# Designing a minibinder for a SinR family protein

This site on a SinR family protein from the Rhizobium/Agrobacterium group poses a mixed chemical problem. A binder has to accommodate a helix bearing both charges, a tryptophan-rich strand with available backbone hydrogen bonds, and a neighboring patch of amides and aromatic rings.

Target sequence: MTKYFSIATEGMTAAEEKTLAEAWRSYGWWHGIANFWLLRDHTEKMTAASIRDTIRSVAPTARVMVLDVEPATWAGSSLNQANREWLKSYWPPEGK

Starting binder, 79 residues: NSLKSLEENARLYYIAKEIAKEIFYKIAKEEGIPEEKIEYYFDKYFLYIPSPPAEISEEEIKKFLEKVIKEFIEEIKNQ

The two are predicted to dock like this:
Amino acid sequence: MTKYFSIATEGMTAAEEKTLAEAWRSYGWWHGIANFWLLRDHTEKMTAASIRDTIRSVAPTARVMVLDVEPATWAGSSLNQANREWLKSYWPPEGK
Amino acid sequence: NSLKSLEENARLYYIAKEIAKEIFYKIAKEEGIPEEKIEYYFDKYFLYIPSPPAEISEEEIKKFLEKVIKEFIEEIKNQ
């Protein structure tokens, strides 16, 4: 079962965010809103704690919250088309 | 299939990054963004382009990135 995570951050620099995206290049991630990431892990090995630790190693002074979630529906506003297409393809569809 | 899907996502990420870089630099220069700041802004705004769907073509990536990048350049100009 693919695992899904919602991630809120505060205080990351652009360089730190770039490093994080590179670390996750082999996974599905979404960062269409500032300070907010969605991550999907089809290997099922990640946990909320391991994701927090990865972020902490990249950005040791940032504030971080990671939620291990079971997505039911989603809704967005003012998202560009690329970000909407990612959600449709890799995140449980709106309304199931 | 999960290893194959990981490899394909990584490949698409780097393709999208290269295309985004070309388009971003072109439009940023046209709109008067200082050349010494273009790399900083590119690195910052590329993060808002998600890891692409496995089936999206390079041509589709280019079309979407042109629209998205114009939006981000306008945001930069209004800071």

All structures and outcomes here are computed rather than measured, so real binding may differ.

The binder's first helix lies against target Glu22 and Arg25, and its second passes target Lys18. The following loop runs along target Trp29, and the third helix reaches target Asn80 and Gln81. Each round mutates the reference, meaning the best design so far, beginning with the starting binder.

## 1. F64Y

When F64Y is applied, binding should stay about the same. In the third helix, Phe64 rests against target Gln81, whereas tyrosine only grazes target Ala82 and Trp86. Binder Glu71 gains hydrogen bonds to the backbone of target Gln81 and Ala82, perhaps offsetting the lost packing. The mutation is not kept.

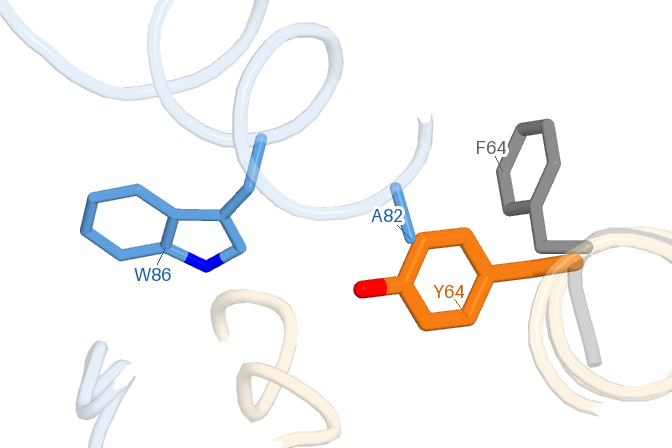
F64Y near target Ala82 and Trp86, with the old binder overlaid on the new pose (old side chain gray, new orange, target residues blue). Throughout, dashed lines are the polar contacts of just the one model drawn; some don't hold up in repeat predictions, and the text doesn't count them.

## 2. L6V, Y13F, D43H, A54V

Grafting L6V, Y13F, D43H and A54V onto the reference loosens its predicted grip, so they are dropped. Phenylalanine lacks the hydroxyl that Tyr13 offers target Glu22, and histidine is a poor substitute in Asp43's salt bridge to target Lys18. Either could matter, but the variant has no reliable pose and no mutation is isolated.

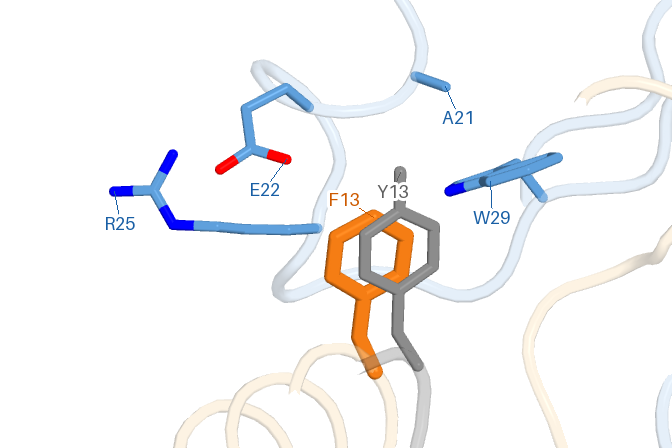
Y13F with target Ala21, Glu22, Arg25 and Trp29.

## 3. Y14W

Following Y14W, predicted binding is essentially unaltered, and the reference stands. Binder Tyr14 hydrogen-bonds to target Glu22 and Arg25. Tryptophan instead packs against both, while binder Tyr13 loses its bond to that glutamate. The broader ring may compensate for the missing polar contacts.

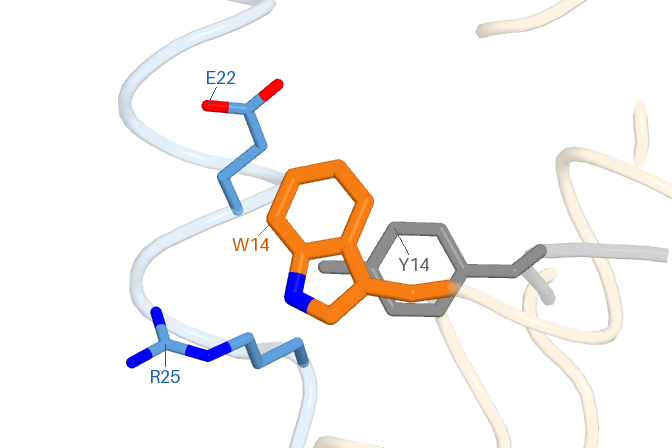
Y14W beside target Glu22 and Arg25.

## 4. Y13V

With Y13V applied, binding should weaken, so tyrosine stays. From the first helix, Tyr13 lies against target Glu22, Arg25 and Trp29 and hydrogen-bonds to the glutamate. The variant cannot be placed confidently, but valine is probably too short to span these residues, and it has no hydroxyl.

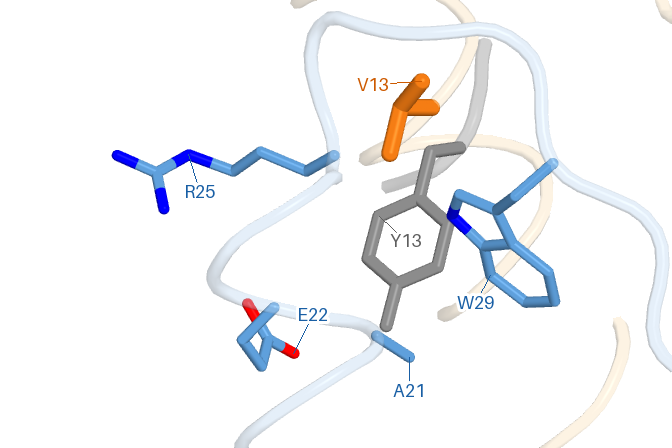
Y13V overlaid on the earlier pose, with target Glu22, Arg25 and Trp29.

## 5. L6Y, D43E, L47Q, F64Y

Adding L6Y, D43E, L47Q and F64Y loosens the modelled grip, and the set is discarded. In the reference, Leu6 nestles among target Ser26, Tyr27, His42 and Thr43, while Leu47 covers target Glu17 and Lys18. F64Y alone is neutral, which casts suspicion on the other mutations or the combination, but no dependable pose shows the cause.

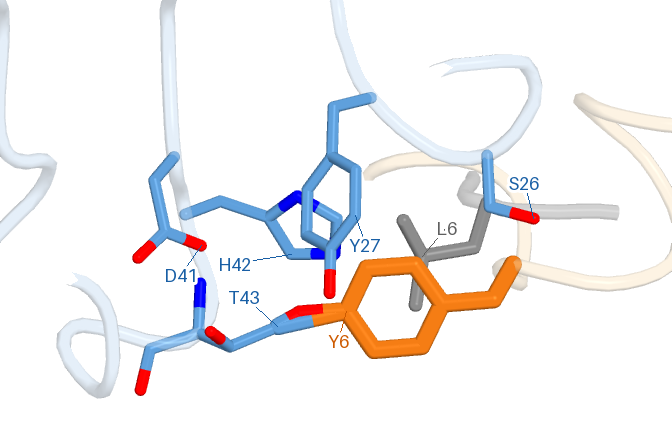
L6Y among target Ser26, Tyr27, His42 and Thr43.

## 6. I49F, P52V, F64T, K67N

After I49F, P52V, F64T and K67N, computed binding is about the same, and none is retained. Binder Phe49 gains packing on target Ala82, while Val52 and Thr64 give up contacts with target Tyr90 and Gln81, respectively. Binder Asn67 remains peripheral, and Tyr48 slips off target Ile33. The gain may balance the losses.

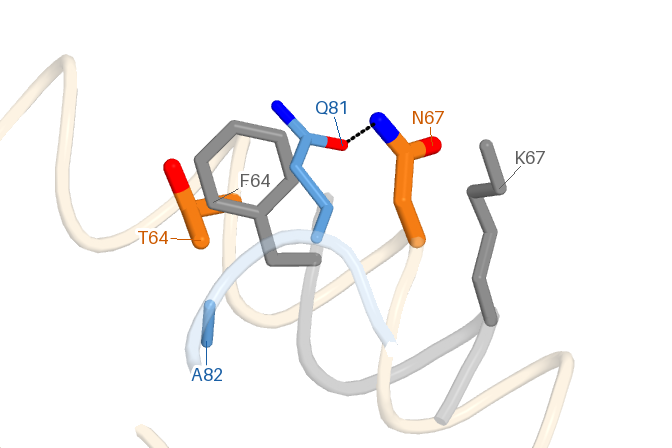
F64T and K67N near target Gln81 and Ala82.

## 7. P50E, F64W, E71F, F72K

When P50E, F64W, E71F and F72K are applied, binding should weaken, leaving the reference in place. The binder loop's Pro50 sits among target Trp30, Ala82, Asn83 and Trp86, where a glutamate could be costly to bury. That is only an inference, since the new pose is uncertain and the third helix changes too.

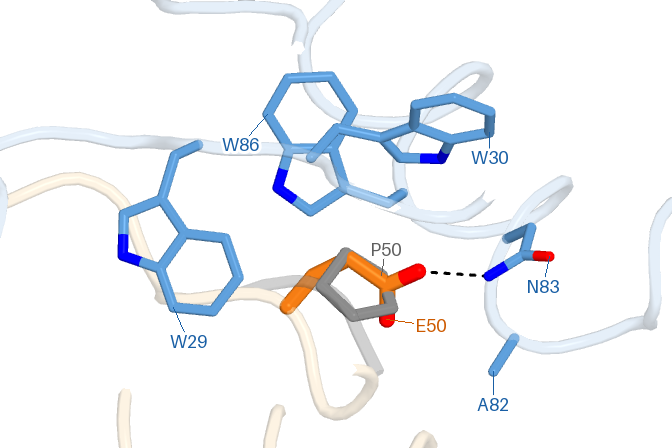
P50E with target Trp29, Trp30, Ala82, Asn83 and Trp86.

## 8. L6S, Y48S, P50K, S51I

Grafting on L6S, Y48S, P50K and S51I is predicted to loosen the grip, so the set is rejected. Binder Tyr48 normally covers target Gly32, Ile33 and Ala34, and Ser51 pairs backbone to backbone with target Trp29. No trustworthy pose emerges. Shrinking two packing residues while adding charge and bulk to the loop plausibly disrupts the fit.

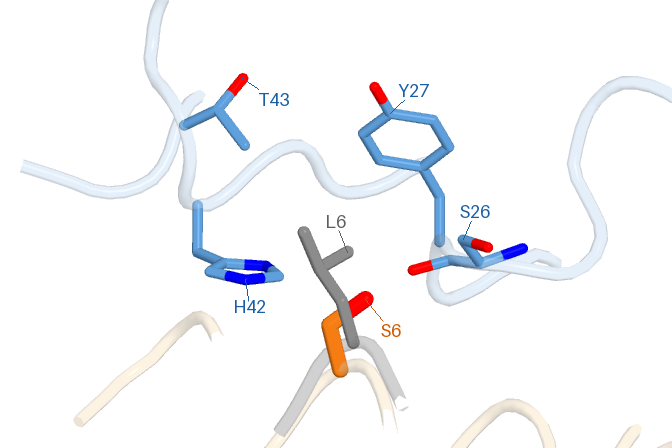
L6S overlaid on the earlier pose, with target Ser26, Tyr27, His42 and Thr43.

## 9. N9D, Y13K, S51A, A54L

Following N9D, Y13K, S51A and A54L, expected binding is reduced, and the reference is unchanged. Lysine replaces binder Tyr13's ring with a positive charge near target Arg25, while leucine enlarges Ala54 near target Tyr90. The new contacts are unresolved, so blame cannot be assigned.

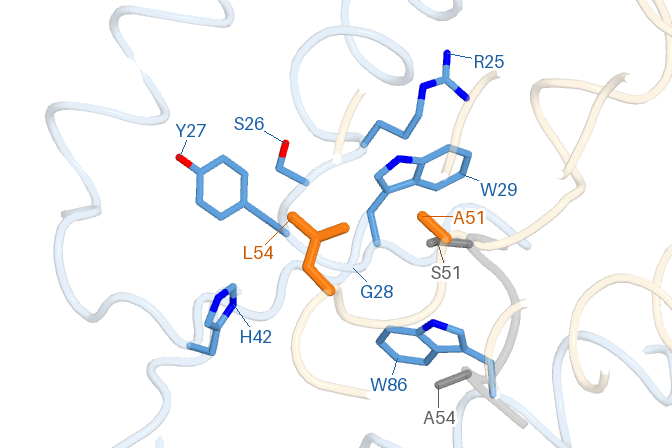
S51A and A54L, with target residues including Gly28, Trp29 and Trp86.

## 10. D43G

With D43G applied, binding should persist roughly unchanged. In the second helix, Asp43 forms a salt bridge with target Lys18, whereas glycine makes no lasting contact. The pair apparently contributes little, as is common when water competes for surface charges. Aspartate stays.

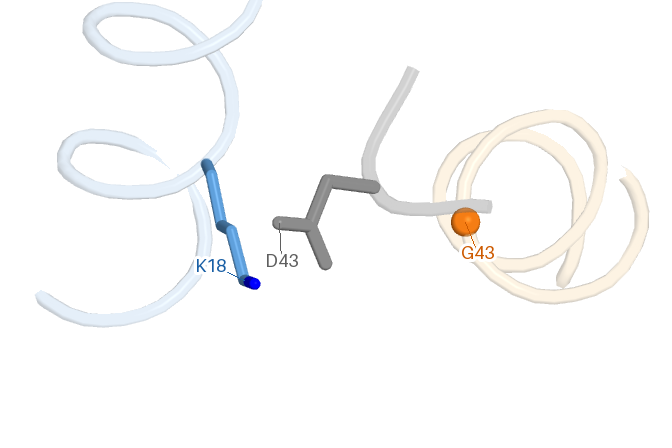
D43G beside target Lys18.

## 11. A54I

Placing A54I on the reference loosens its predicted grip, so alanine remains. This loop residue bonds to target Tyr90 through its backbone, which isoleucine could also do in principle. A bulky, branched side chain may distort the loop, although the variant's pose is too uncertain to confirm that.

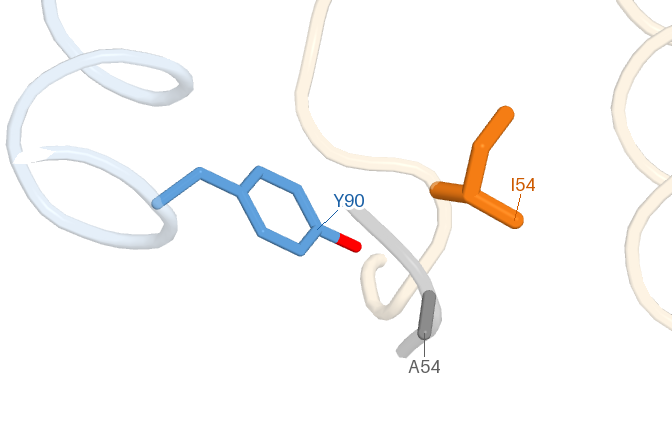
A54I overlaid on the earlier pose, with target Tyr90.

## 12. V68Y

Following V68Y, modelled binding is about level, and the mutation is set aside. In the third helix, Val68 touches target Asn80. Tyrosine reaches target Gln81 and Ala82 instead, and binder Glu71 gains a bond to that glutamine's backbone. The contacts seem to shift without net benefit.

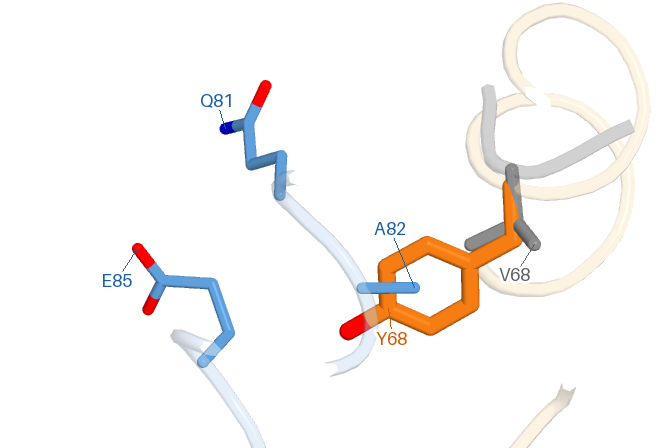
V68Y near target Gln81, Ala82 and Glu85, with the old binder overlaid on the new pose.

## 13. K17H

When K17H is applied, binding should weaken, so lysine is retained. Binder Lys17 forms a salt bridge with target Glu22 despite the nearby positive charge of target Lys18. Histidine, shorter and mostly neutral, yields no clear pose. The bridge may be worth more than any relief from repulsion.

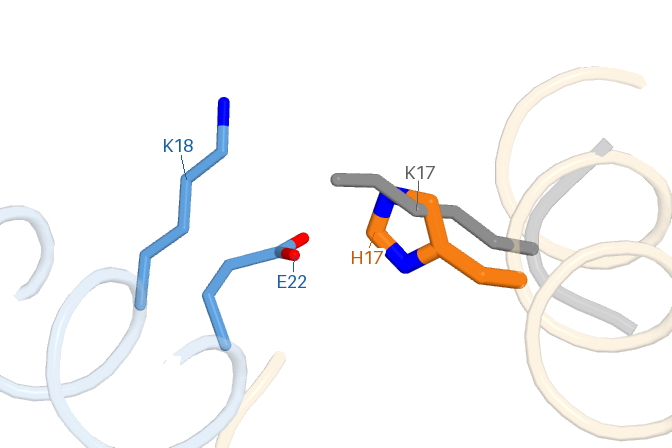
K17H overlaid on the earlier pose, with target Lys18 and Glu22.

## 14. L6G, Y48V, P52S, F72V

Introducing L6G, Y48V, P52S and F72V loosens the computed grip, and all are dropped. They remove the leucine that meets target Tyr27 and the ring that covers target Gly32 through Ala34. Glycine and serine may also make the first helix and loop floppier. Without a credible pose or single mutants, these effects cannot be separated.

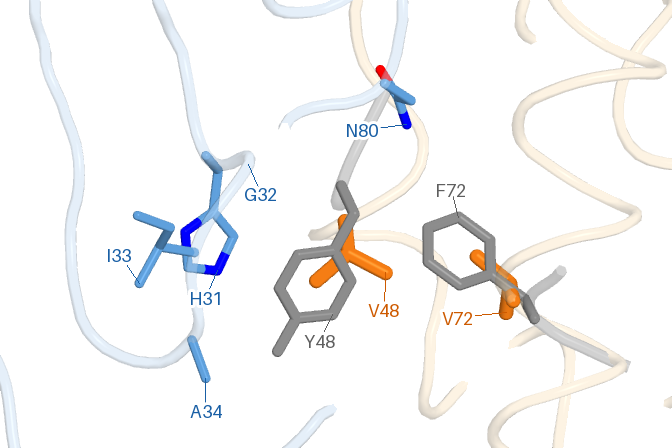
Y48V and F72V overlaid on the earlier pose, with target His31 through Ala34 and Asn80.

## 15. F64V

Following F64V, predicted binding is greatly enhanced, and this becomes the reference. Valine packs against target Ala82 as well as Gln81, the phenylalanine's partner. The backbone of binder Tyr48 gains a hydrogen bond to target Asn80, and binder Val68 reaches target Gln81, although binder Tyr14 loses its bond to target Arg25.

A compact hydrophobic side chain may let the third helix settle more snugly. Tyrosine brings no such gain, nor does similarly sized but polar threonine, though that appears only alongside other mutations.

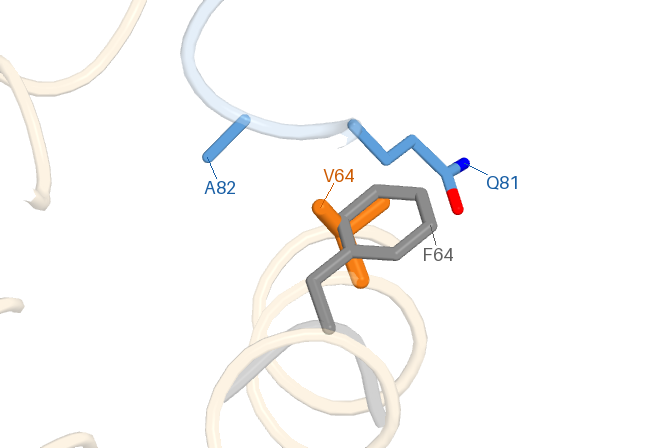
F64V with target Gln81 and Ala82.

## 16. L3E, K4R, L6K, A10E

When L3E, K4R, L6K and A10E are applied, binding should strengthen, and all four join Val64 in the reference. Binder positions 3 and 4 previously make no stable contact. Now Glu3 forms a salt bridge with target Arg40, and Arg4 hydrogen-bonds to target Tyr90 and, through its own backbone, to target His42.

Binder Lys6 preserves leucine's packing on target Ser26, Tyr27 and Thr43, trading a backbone bond to Ser26 for a side-chain bond to Tyr27. Binder Glu10 adds a salt bridge to target Arg25, and Tyr14 regains its bond there. Better charge matching is a plausible explanation, but the credit belongs to the set.

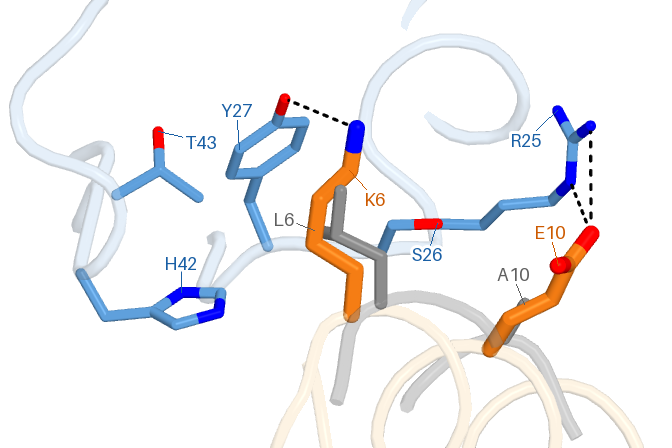
L6K and A10E with target Arg25, Ser26, Tyr27, His42 and Thr43.

## 17. I56D

Grafting I56D onto the reference improves its predicted grip, and it is kept. Neither residue at this loop position contacts the target steadily. Elsewhere, binder Pro52 gains packing on target Tyr90, and the backbones of binder Lys6 and Ser51 gain bonds to target His42 and Trp86, respectively. Ser51 also loses side-chain bonds to target Trp29 and Trp86 and packing on target Gly28. Aspartate may alter the loop's preferred shape, but the contacts do not clearly explain the gain.

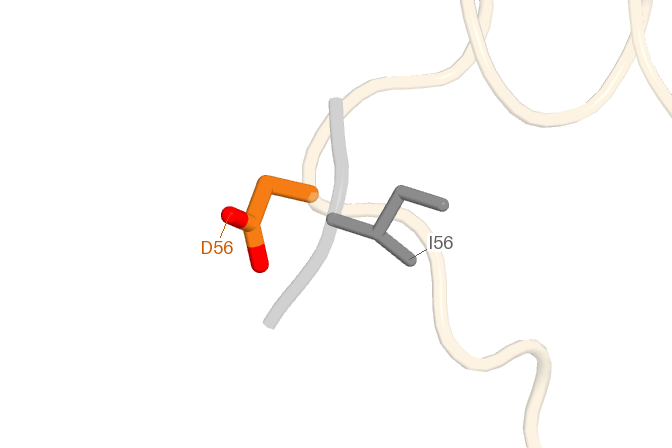
I56D, with no target residue close enough to draw.

## What this target wants

The best design carries L3E, K4R, L6K, A10E, I56D and F64V, and is predicted to bind far better than the start.

Final sequence: NSERSKEENERLYYIAKEIAKEIFYKIAKEEGIPEEKIEYYFDKYFLYIPSPPAEDSEEEIKKVLEKVIKEFIEEIKNQ

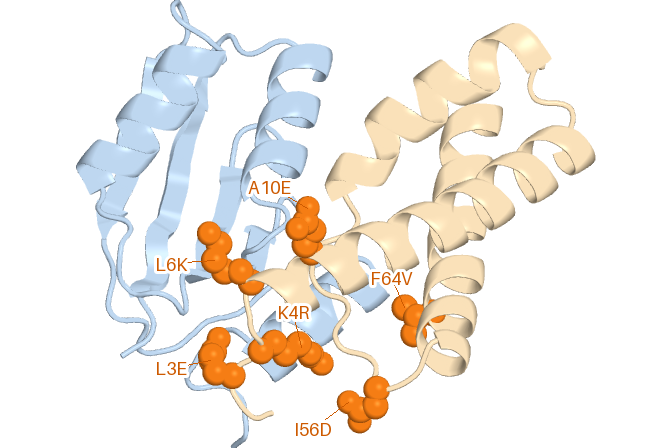
The final complex, with the target pale blue, the binder pale orange and side chains that differ from the start as orange spheres.

Along the binder's first helix, the predictions favor Tyr13 and Lys17 facing target Glu22, with either tyrosine or tryptophan at 14. As a group, they also favor acids at 3 and 10 opposite target Arg40 and Arg25, and long basic side chains at 4 and 6.

In the middle of the binder, the favored design keeps aromatic Tyr48, Pro50 between target tryptophans, and Ser51 paired with the target strand, though none is tested alone. Alanine is preferred to isoleucine at 54, and aspartate to isoleucine at 56. The largest predicted gain comes from small, hydrophobic Val64 against target Gln81 and Ala82.

The predictions argue against losing the binder's ring at 13 or charge at 17, adding bulk at 54 and, less certainly, placing a charge at 50. Tyrosine at 64 or 68 offers no expected benefit, and the salt bridge at 43 appears dispensable.